# Designing a minibinder for a Desulfovibrionaceae metal-chelating domain protein

The target is a zinc- or iron-chelating domain-containing protein from Desulfovibrionaceae. Its site combines a largely hydrophobic helical surface with a short strand and nearby loops.

Target sequence: MESRLEEIIDSSLAHAYAMFEKHPEMKKWLRDMSFAVCSELSGVDPSHNLFPRLLAEKGIKCFEDNFSLIAEQVKTFDSSFQVACSTGCSYCCFSHITLMPQEAFNIALHLAQTCTEEDFTTLTQGCVLGASGFESGKPAEFAKKYFRPCPFLRSGKCSIYKVRPIVCRNWISSDLNACIASHRSKDKVSVPQNALIMIQKDLIFAGQKAYLSGQGINGSIASFLPLMEEILTDFEEAYAKWTTGGTLQGQILE

The starting 66-residue binder: MDVEEFIRIQIKIIADELGIENNEKSSRAILEFLATHFRITRSEAEEKGVGFDLQDLVSQVRELLK

Here is the predicted structure of the unmutated complex.
Amino acid sequence: MESRLEEIIDSSLAHAYAMFEKHPEMKKWLRDMSFAVCSELSGVDPSHNLFPRLLAEKGIKCFEDNFSLIAEQVKTFDSSFQVACSTGCSYCCFSHITLMPQEAFNIALHLAQTCTEEDFTTLTQGCVLGASGFESGKPAEFAKKYFRPCPFLRSGKCSIYKVRPIVCRNWISSDLNACIASHRSKDKVSVPQNALIMIQKDLIFAGQKAYLSGQGINGSIASFLPLMEEILTDFEEAYAKWTTGGTLQGQILE
Amino acid sequence: MDVEEFIRIQIKIIADELGIENNEKSSRAILEFLATHFRITRSEAEEKGVGFDLQDLVSQVRELLK
């Protein structure tokens, strides 16, 4: 069990490890941080009726706490440091994104508690349209072609802001013009990003994936809208498949 | 997790790869790069985690410090 969890974490962090190939102490820090994320989940009961919410909320809290700590440390080195991103900025809401399966289930739970039946149907249809053309063996091809308004973008604002995926929280920039250029190019132009924040996302993903693997659940990240299509079409069927070790639409297999 | 130590190690690694002294000035420049100037497309970020090419990071910092 423990050696398998270590292998899952190491596989999930393989790309981050390439950054530190000659720096074994940093690899150890990254691995230990992800293992701590995994271990924190040991008290969560997989049979709990809000199980995916519990996982998603812990992941989001961990991310937001580390975001705040990183921001404080940056200010001690450069007091003029500022983050330009603000609520209501939607240039990045046209991009293909990925998320953890528990994040998608948490969004669905949120919608069930906050949406009218009409709004839920409209959002489901938007996810079906946005998932059009997805092929499980070719997630990179889907990602390359995808550029359209997020179904949850309404009146220029994210209608699921409170439960939005971690990748929507980590994609921030100090350069508005670069964000506009990326949008105009349909995500073909690079944008300045906070590398420190993005690594924190990777650590959380690795740790939560390892925890789920220990429960016999496929914790691989997924393309957002293909996954939401399956979940919103039939939550109970999707959830039963996922919690018994099945692979959901959009999950990216290594 | 000690985020402060994580940040210091990141700065040290980049300074070492550049072959420059890790002092207050260079640390500030490297931190600013990591926090605000590292460039990546959204497609690359969603396909891979950030920082998966140390040579690319070092090359971008070298351009910044010119």

All structures and outcomes here come from a structural model, so treat them as plausible but untested predictions. Each round is compared with the working design, the best so far, which is initially the starting sequence.

## The binder's strand and helix 3

Round 1 is Phe38→Ala/Glu46→Asp. Binder Phe38 rests on target Ala195 and pairs its backbone with Gln193, while Glu46 touches target Ile97 and hydrogen-bonds to the Thr98 backbone. Predicted binding is essentially unchanged, and neither edit is kept. Ala38 loses the side-chain contact but preserves the pairing, which needs no ring. Asp46 adds hydrogen bonds to target His96 and Thr98, so a loss and a gain may cancel.

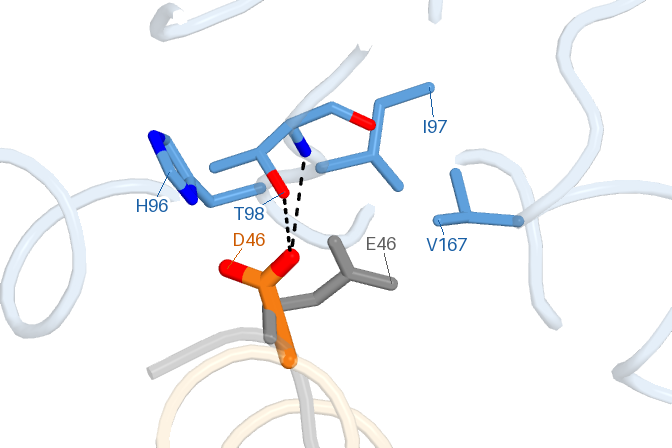
Glu46→Asp near target His96, Ile97 and Thr98, with the old side chain gray, the new one orange and target residues blue. In every panel, a dashed line is a polar contact in that particular model; a bond that most other predictions lack is treated as absent in the text.

Round 2 tries Arg39→Leu/Glu46→Asp. Binder Arg39 hydrogen-bonds to target Ser190 and lies against Pro192, and Glu46 again starts beside Ile97 and Thr98. The variant ranks about level, so the working design stays. Leu39 retains only Pro192, and Asp46 engages His96. The bonds to Ser190 appear dispensable, perhaps because water can replace them.

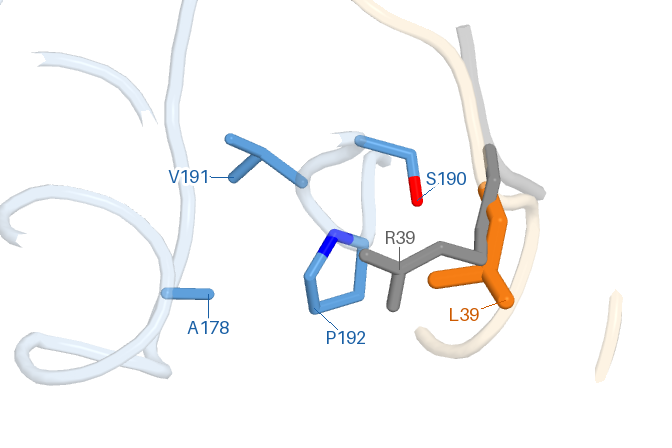
Arg39→Leu beside target Ser190, Val191 and Pro192.

## Helix 1 and the hydrophobic surface

Round 3 brings Gln10→Phe/Asp53→Glu. Binder Gln10 sits against target Met26 and Leu196, whereas Asp53 has no consistent partner. The pair is predicted to stabilize the complex and enters the working design. Phe10 keeps both contacts and also reaches target Phe20 and Ile199, while Glu53 only grazes His15 and Met19. Replacing a polar amide with a ring among nonpolar neighbors is the likelier cause, though neither edit is tested alone.

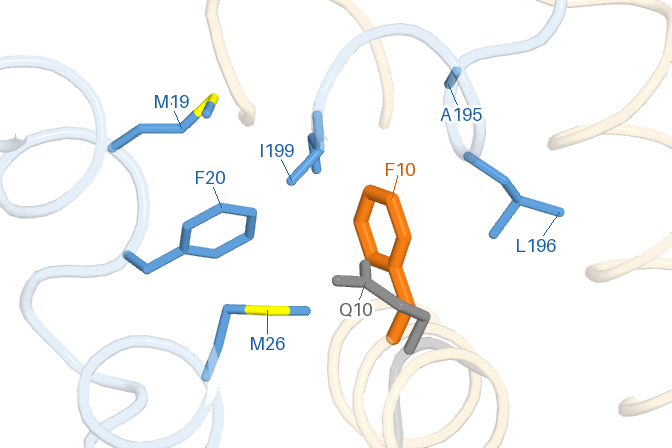
Gln10→Phe among target Phe20, Met26, Leu196 and Ile199.

Round 4 is Val3→Ser/Phe10→Val. Binder Val3 touches target Asn66, Leu69 and Ile70, and Phe10 has the contacts just described. Predicted binding is weaker, and both edits are dropped. Ser3 holds only Leu69, and Val10 no longer reaches Phe20 or Ile199. Either loss of nonpolar contact could be responsible.

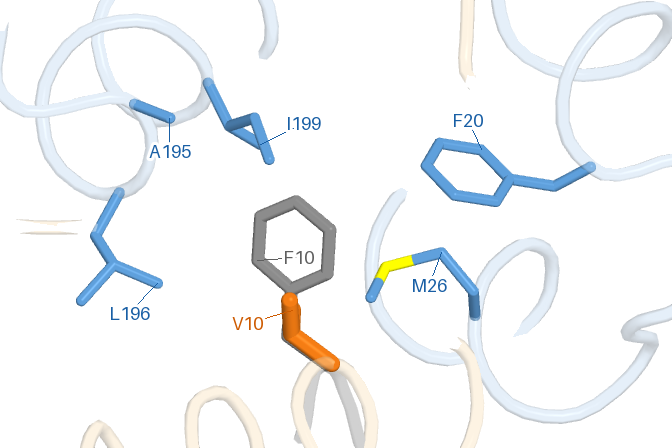
Phe10→Val near target Phe20, Met26, Leu196 and Ile199.

## Helix 2 and the surrounding contacts

Round 5 tests Leu34→Ile/Leu54→Phe. Binder Leu34 leans on target Leu196 and makes a backbone hydrogen bond with Ala195, and Leu54 touches target Met19 and Phe20. The model sees little difference, so nothing is carried forward. Both replacements keep the same partners, suggesting that these hydrophobic swaps fit without adding much.

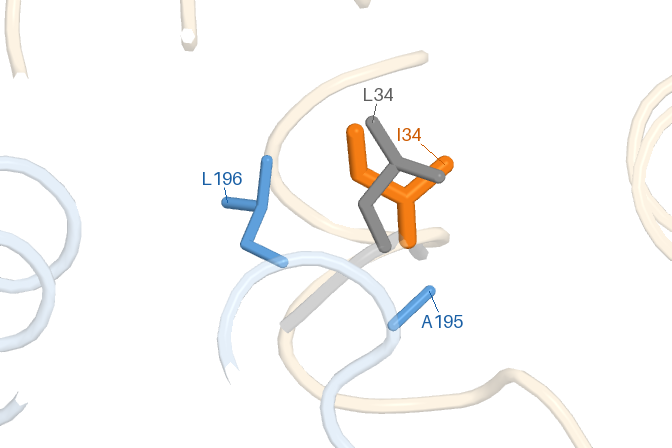
Leu34→Ile beside target Ala195 and Leu196.

In round 6, Leu34→Tyr/Arg39→Lys alters the binder's contacts with target Ala195 and Leu196, and with Ser190 and Pro192. This variant ranks far lower and is discarded. Tyr34 keeps its backbone bond and now also lies against Ala195, while Lys39 loses Ser190. Elsewhere, binder Glu4 leaves target Gln73 and Phe10 leaves Ile199. Since losing Ser190 was tolerated in round 2, the bulky tyrosine is the likelier culprit, possibly by displacing helix 1.

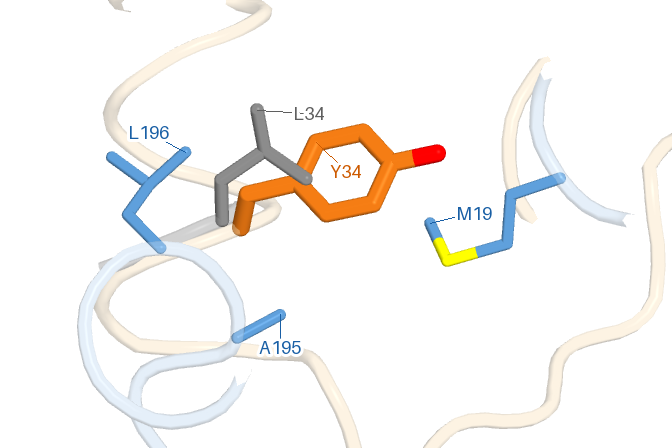
Leu34→Tyr near target Met19, Ala195 and Leu196.

Round 7 makes Asp2→Ala/Ala45→Gly. Binder Asp2 bonds through its backbone to target Trp29, and Ala45 rests on target Trp171. The combination is expected to hurt and is not kept. Ala2 preserves its bond, but Gly45 scarcely meets Trp171, and binder Arg42 loses its bonds to the target Cys92 and Val167 backbones. Glycine may loosen helix 3, although removing an aspartate could also unsettle the start of helix 1.

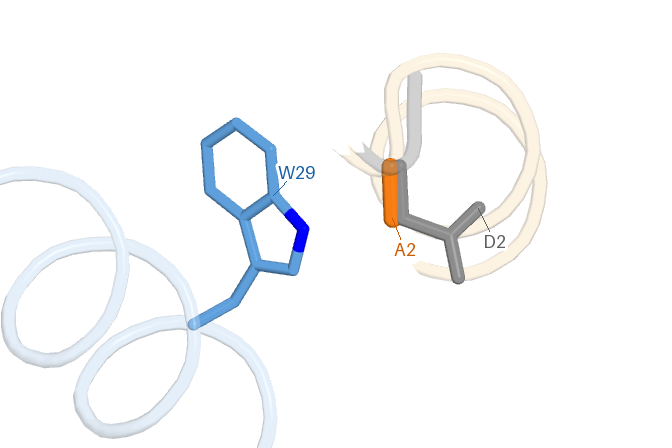
Asp2→Ala next to target Trp29.

Round 8 is Arg28→Glu/Leu34→Lys. Binder Arg28 hydrogen-bonds to the backbone of target Phe77, and Leu34 still engages Ala195 and Leu196. The variant underperforms badly in silico, leaving the working design in place. Glu28 finds no lasting partner, and Lys34 loses both Leu196 and the backbone bond. A charge beside nonpolar target residues is probably costly, but the reversal at position 28 may contribute.

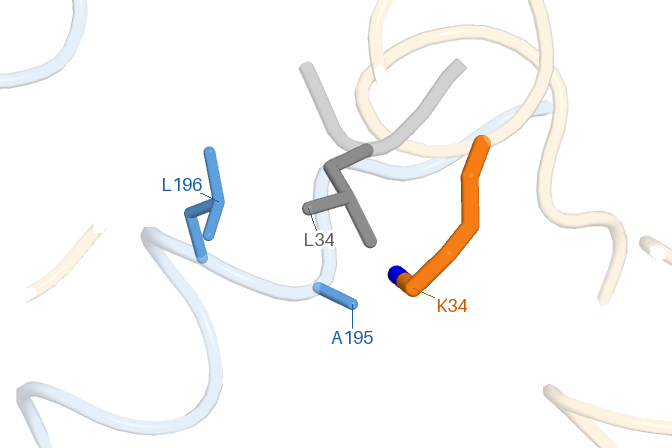
Leu34→Lys by target Ala195 and Leu196.

## The strand and its neighboring loop

Round 9 pairs Lys48→Arg/Phe52→Tyr. Binder Lys48 touches target His15, and Phe52 nestles among target Met19, Ala195, Met198 and Ile199. The ranking hardly moves, and the edits are set aside. Arg48 only brushes His15, while Tyr52 keeps the ring's contacts and bonds to the Ala195 backbone. That bond may merely repay the cost of taking the hydroxyl out of water.

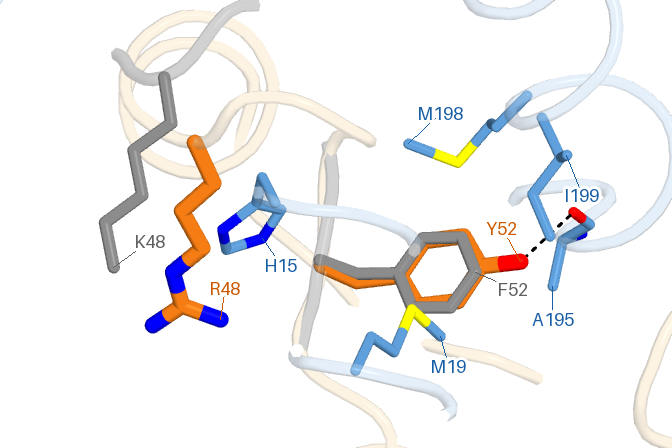
Phe52→Tyr and Lys48→Arg near target His15, Met19, Ala195, Met198 and Ile199.

Round 10 tries Arg39→Leu/Arg42→Phe. Binder Arg39 engages target Ser190 and Pro192. Arg42 lies against target Ser95 and Trp171, bonds to the Cys92 and Val167 backbones, and reaches Asp187 through its own backbone. The edits are predicted to destabilize the complex severely and are rejected. Both positions lose nearly all contact, and the binder's backbone bonds with target Gln193 and Ala195 disappear. Leu39 was tolerated in round 2, which points to Phe42, whose ring cannot replace arginine's hydrogen bonds.

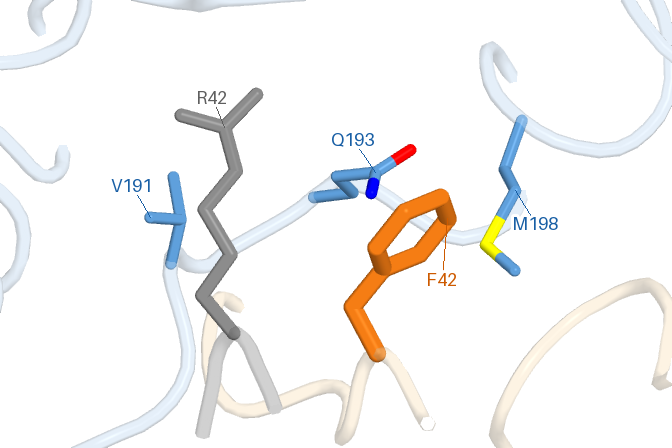
Arg42→Phe near target Val191, Gln193 and Met198, with the old binder overlaid on the new pose.

Round 11 is Phe38→Ile/Ser43→Gly. Binder Phe38 pairs with target Gln193 and touches Ala195 and Met198, while Ser43 hydrogen-bonds to target Asp187. Predicted binding stays about the same, so neither is adopted. Ile38 keeps only the backbone pairing, and Gly43 loses the bonds to Asp187. As in round 1, the backbone at position 38 seems more important than the ring.

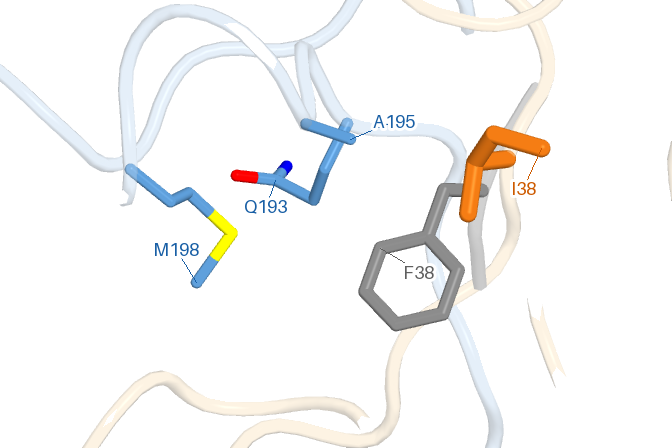
Phe38→Ile beside target Gln193, Ala195 and Met198.

## The loop after helix 3 and other contacts

Round 12 introduces Phe6→Leu/Val50→Gly. Binder Phe6 touches target Met26, Trp29, Leu196 and Ile199, and Val50 meets target His15, Ala16, Met19 and Asp202. The result is roughly a tie in silico, and the working design stands. Leu6 loses only Ile199, while Gly50 trades its predecessor's contacts for a backbone bond to target Lys201. Both edits may be mild, or they may offset each other.

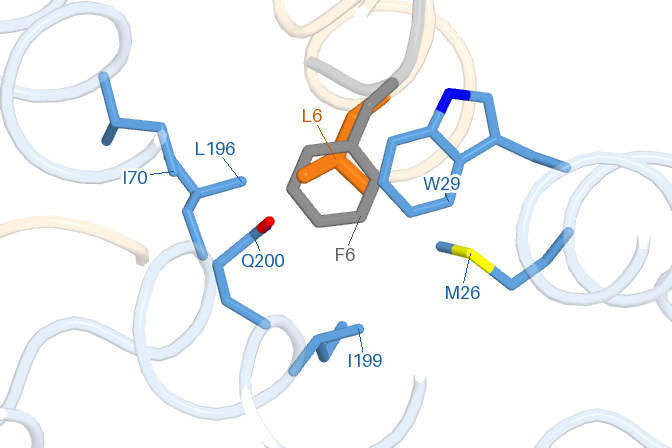
Phe6→Leu among target Met26, Trp29, Leu196 and Ile199.

Round 13 tests Ile40→Phe/Val50→Ala. Binder Ile40 rests on target Trp171 and Gln193 and pairs with the Val191 backbone, and Val50 sits as before. The variant ranks lower and is dropped. Ala50 touches target Ala16, Ile199 and Asp202. Phe40 additionally reaches target Met198, but binder Phe38 and Phe52 both lose that residue. The larger ring may crowd its neighbors, though alanine's share is unresolved.

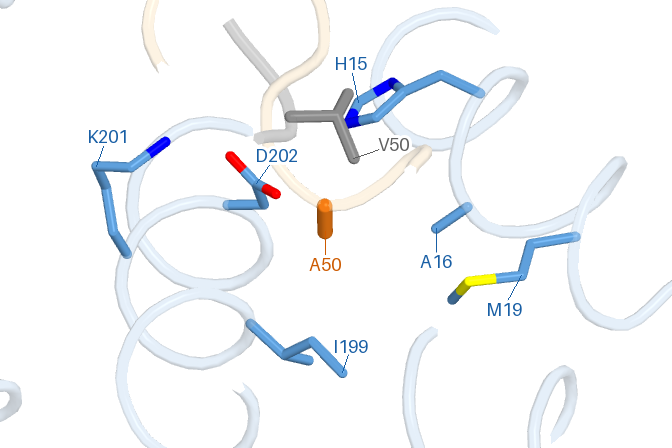
Val50→Ala near target His15, Ala16, Met19, Ile199 and Asp202.

Round 14 removes acidic side chains with Glu32→Ser/Glu47→Gln. Binder Glu32 has no stable contact, and Glu47 touches target Ala140. No clear change in binding is predicted, and the edits are not retained. Ser32 skims target Asp78 and Gln47 skims Ala143 and Lys144, suggesting that both positions are peripheral.

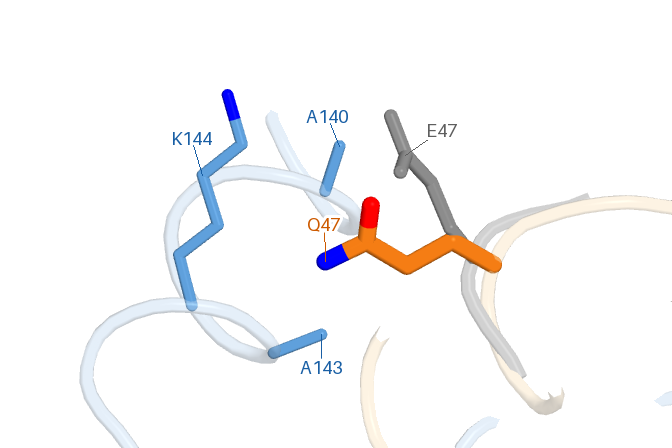
Glu47→Gln near target Ala140, Ala143 and Lys144.

Round 15 is Thr36→Asn/Val50→Gly. Binder Thr36 rests against target Phe81, and Val50 against His15, Ala16, Met19 and Asp202. This variant outperforms the working design in silico and replaces it. Asn36 makes only glancing contacts, including target Phe81 and Gln193, as does Gly50 with His15 and Lys201. These contacts do not explain the gain. Both residues can adopt unusual backbone angles and might ease strain, but Gly50 brought no net gain alongside Leu6, so credit stays with the pair.

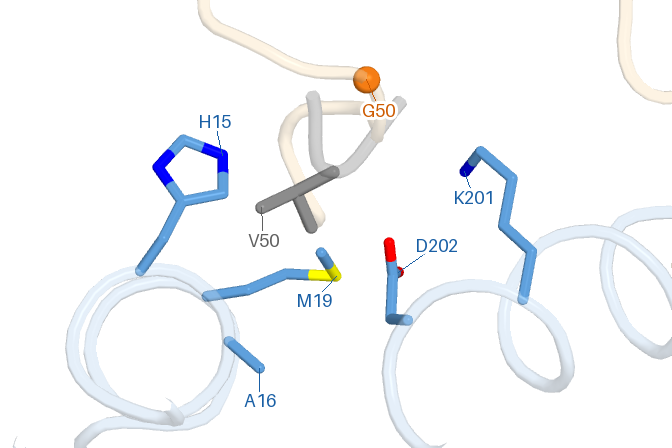
Val50→Gly near target His15, Ala16, Met19, Lys201 and Asp202.

## The complex and what the target wants

The overall best design carries Gln10→Phe/Thr36→Asn/Val50→Gly/Asp53→Glu. It ranks far higher than the start, with a confidently predicted interface.

Final sequence: MDVEEFIRIFIKIIADELGIENNEKSSRAILEFLANHFRITRSEAEEKGGGFELQDLVSQVRELLK

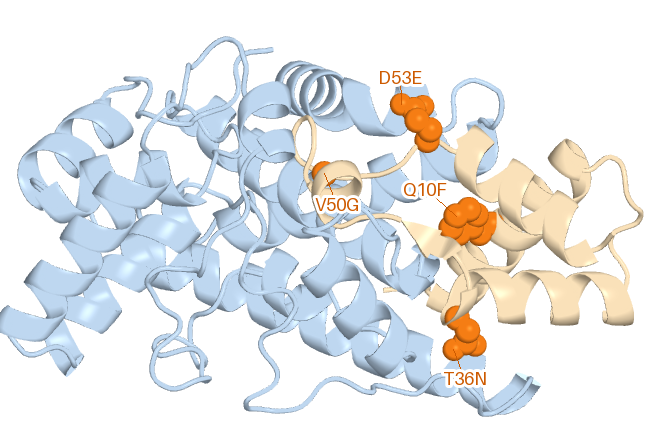
The final complex, with the target pale blue, the binder pale orange and side chains that differ from the start as orange spheres.

The predictions favor broad hydrophobic coverage of target Met19, Phe20, Met26, Leu196 and Ile199. That means phenylalanine at binder position 10, supported by nonpolar residues at 3, 6 and 54 and an aromatic ring at 52. Position 34 suits leucine or isoleucine, with its backbone bonded to target Ala195.

They also favor keeping the backbones of binder positions 38 and 40 paired with target Gln193 and Val191. Beside target Trp171, the preferred binder residues are Ile40, Ala45 and Arg42, the last reaching into the target's loops to donate hydrogen bonds. Asn36 and Gly50 are favored together, while the side chains at 32, 38, 39, 43 and 47 look more forgiving.

With the caveat that every edit came in a pair, the predictions argue against shrinking binder positions 3 and 10 together, tyrosine or lysine at 34, phenylalanine at 40 or 42, and glycine at 45.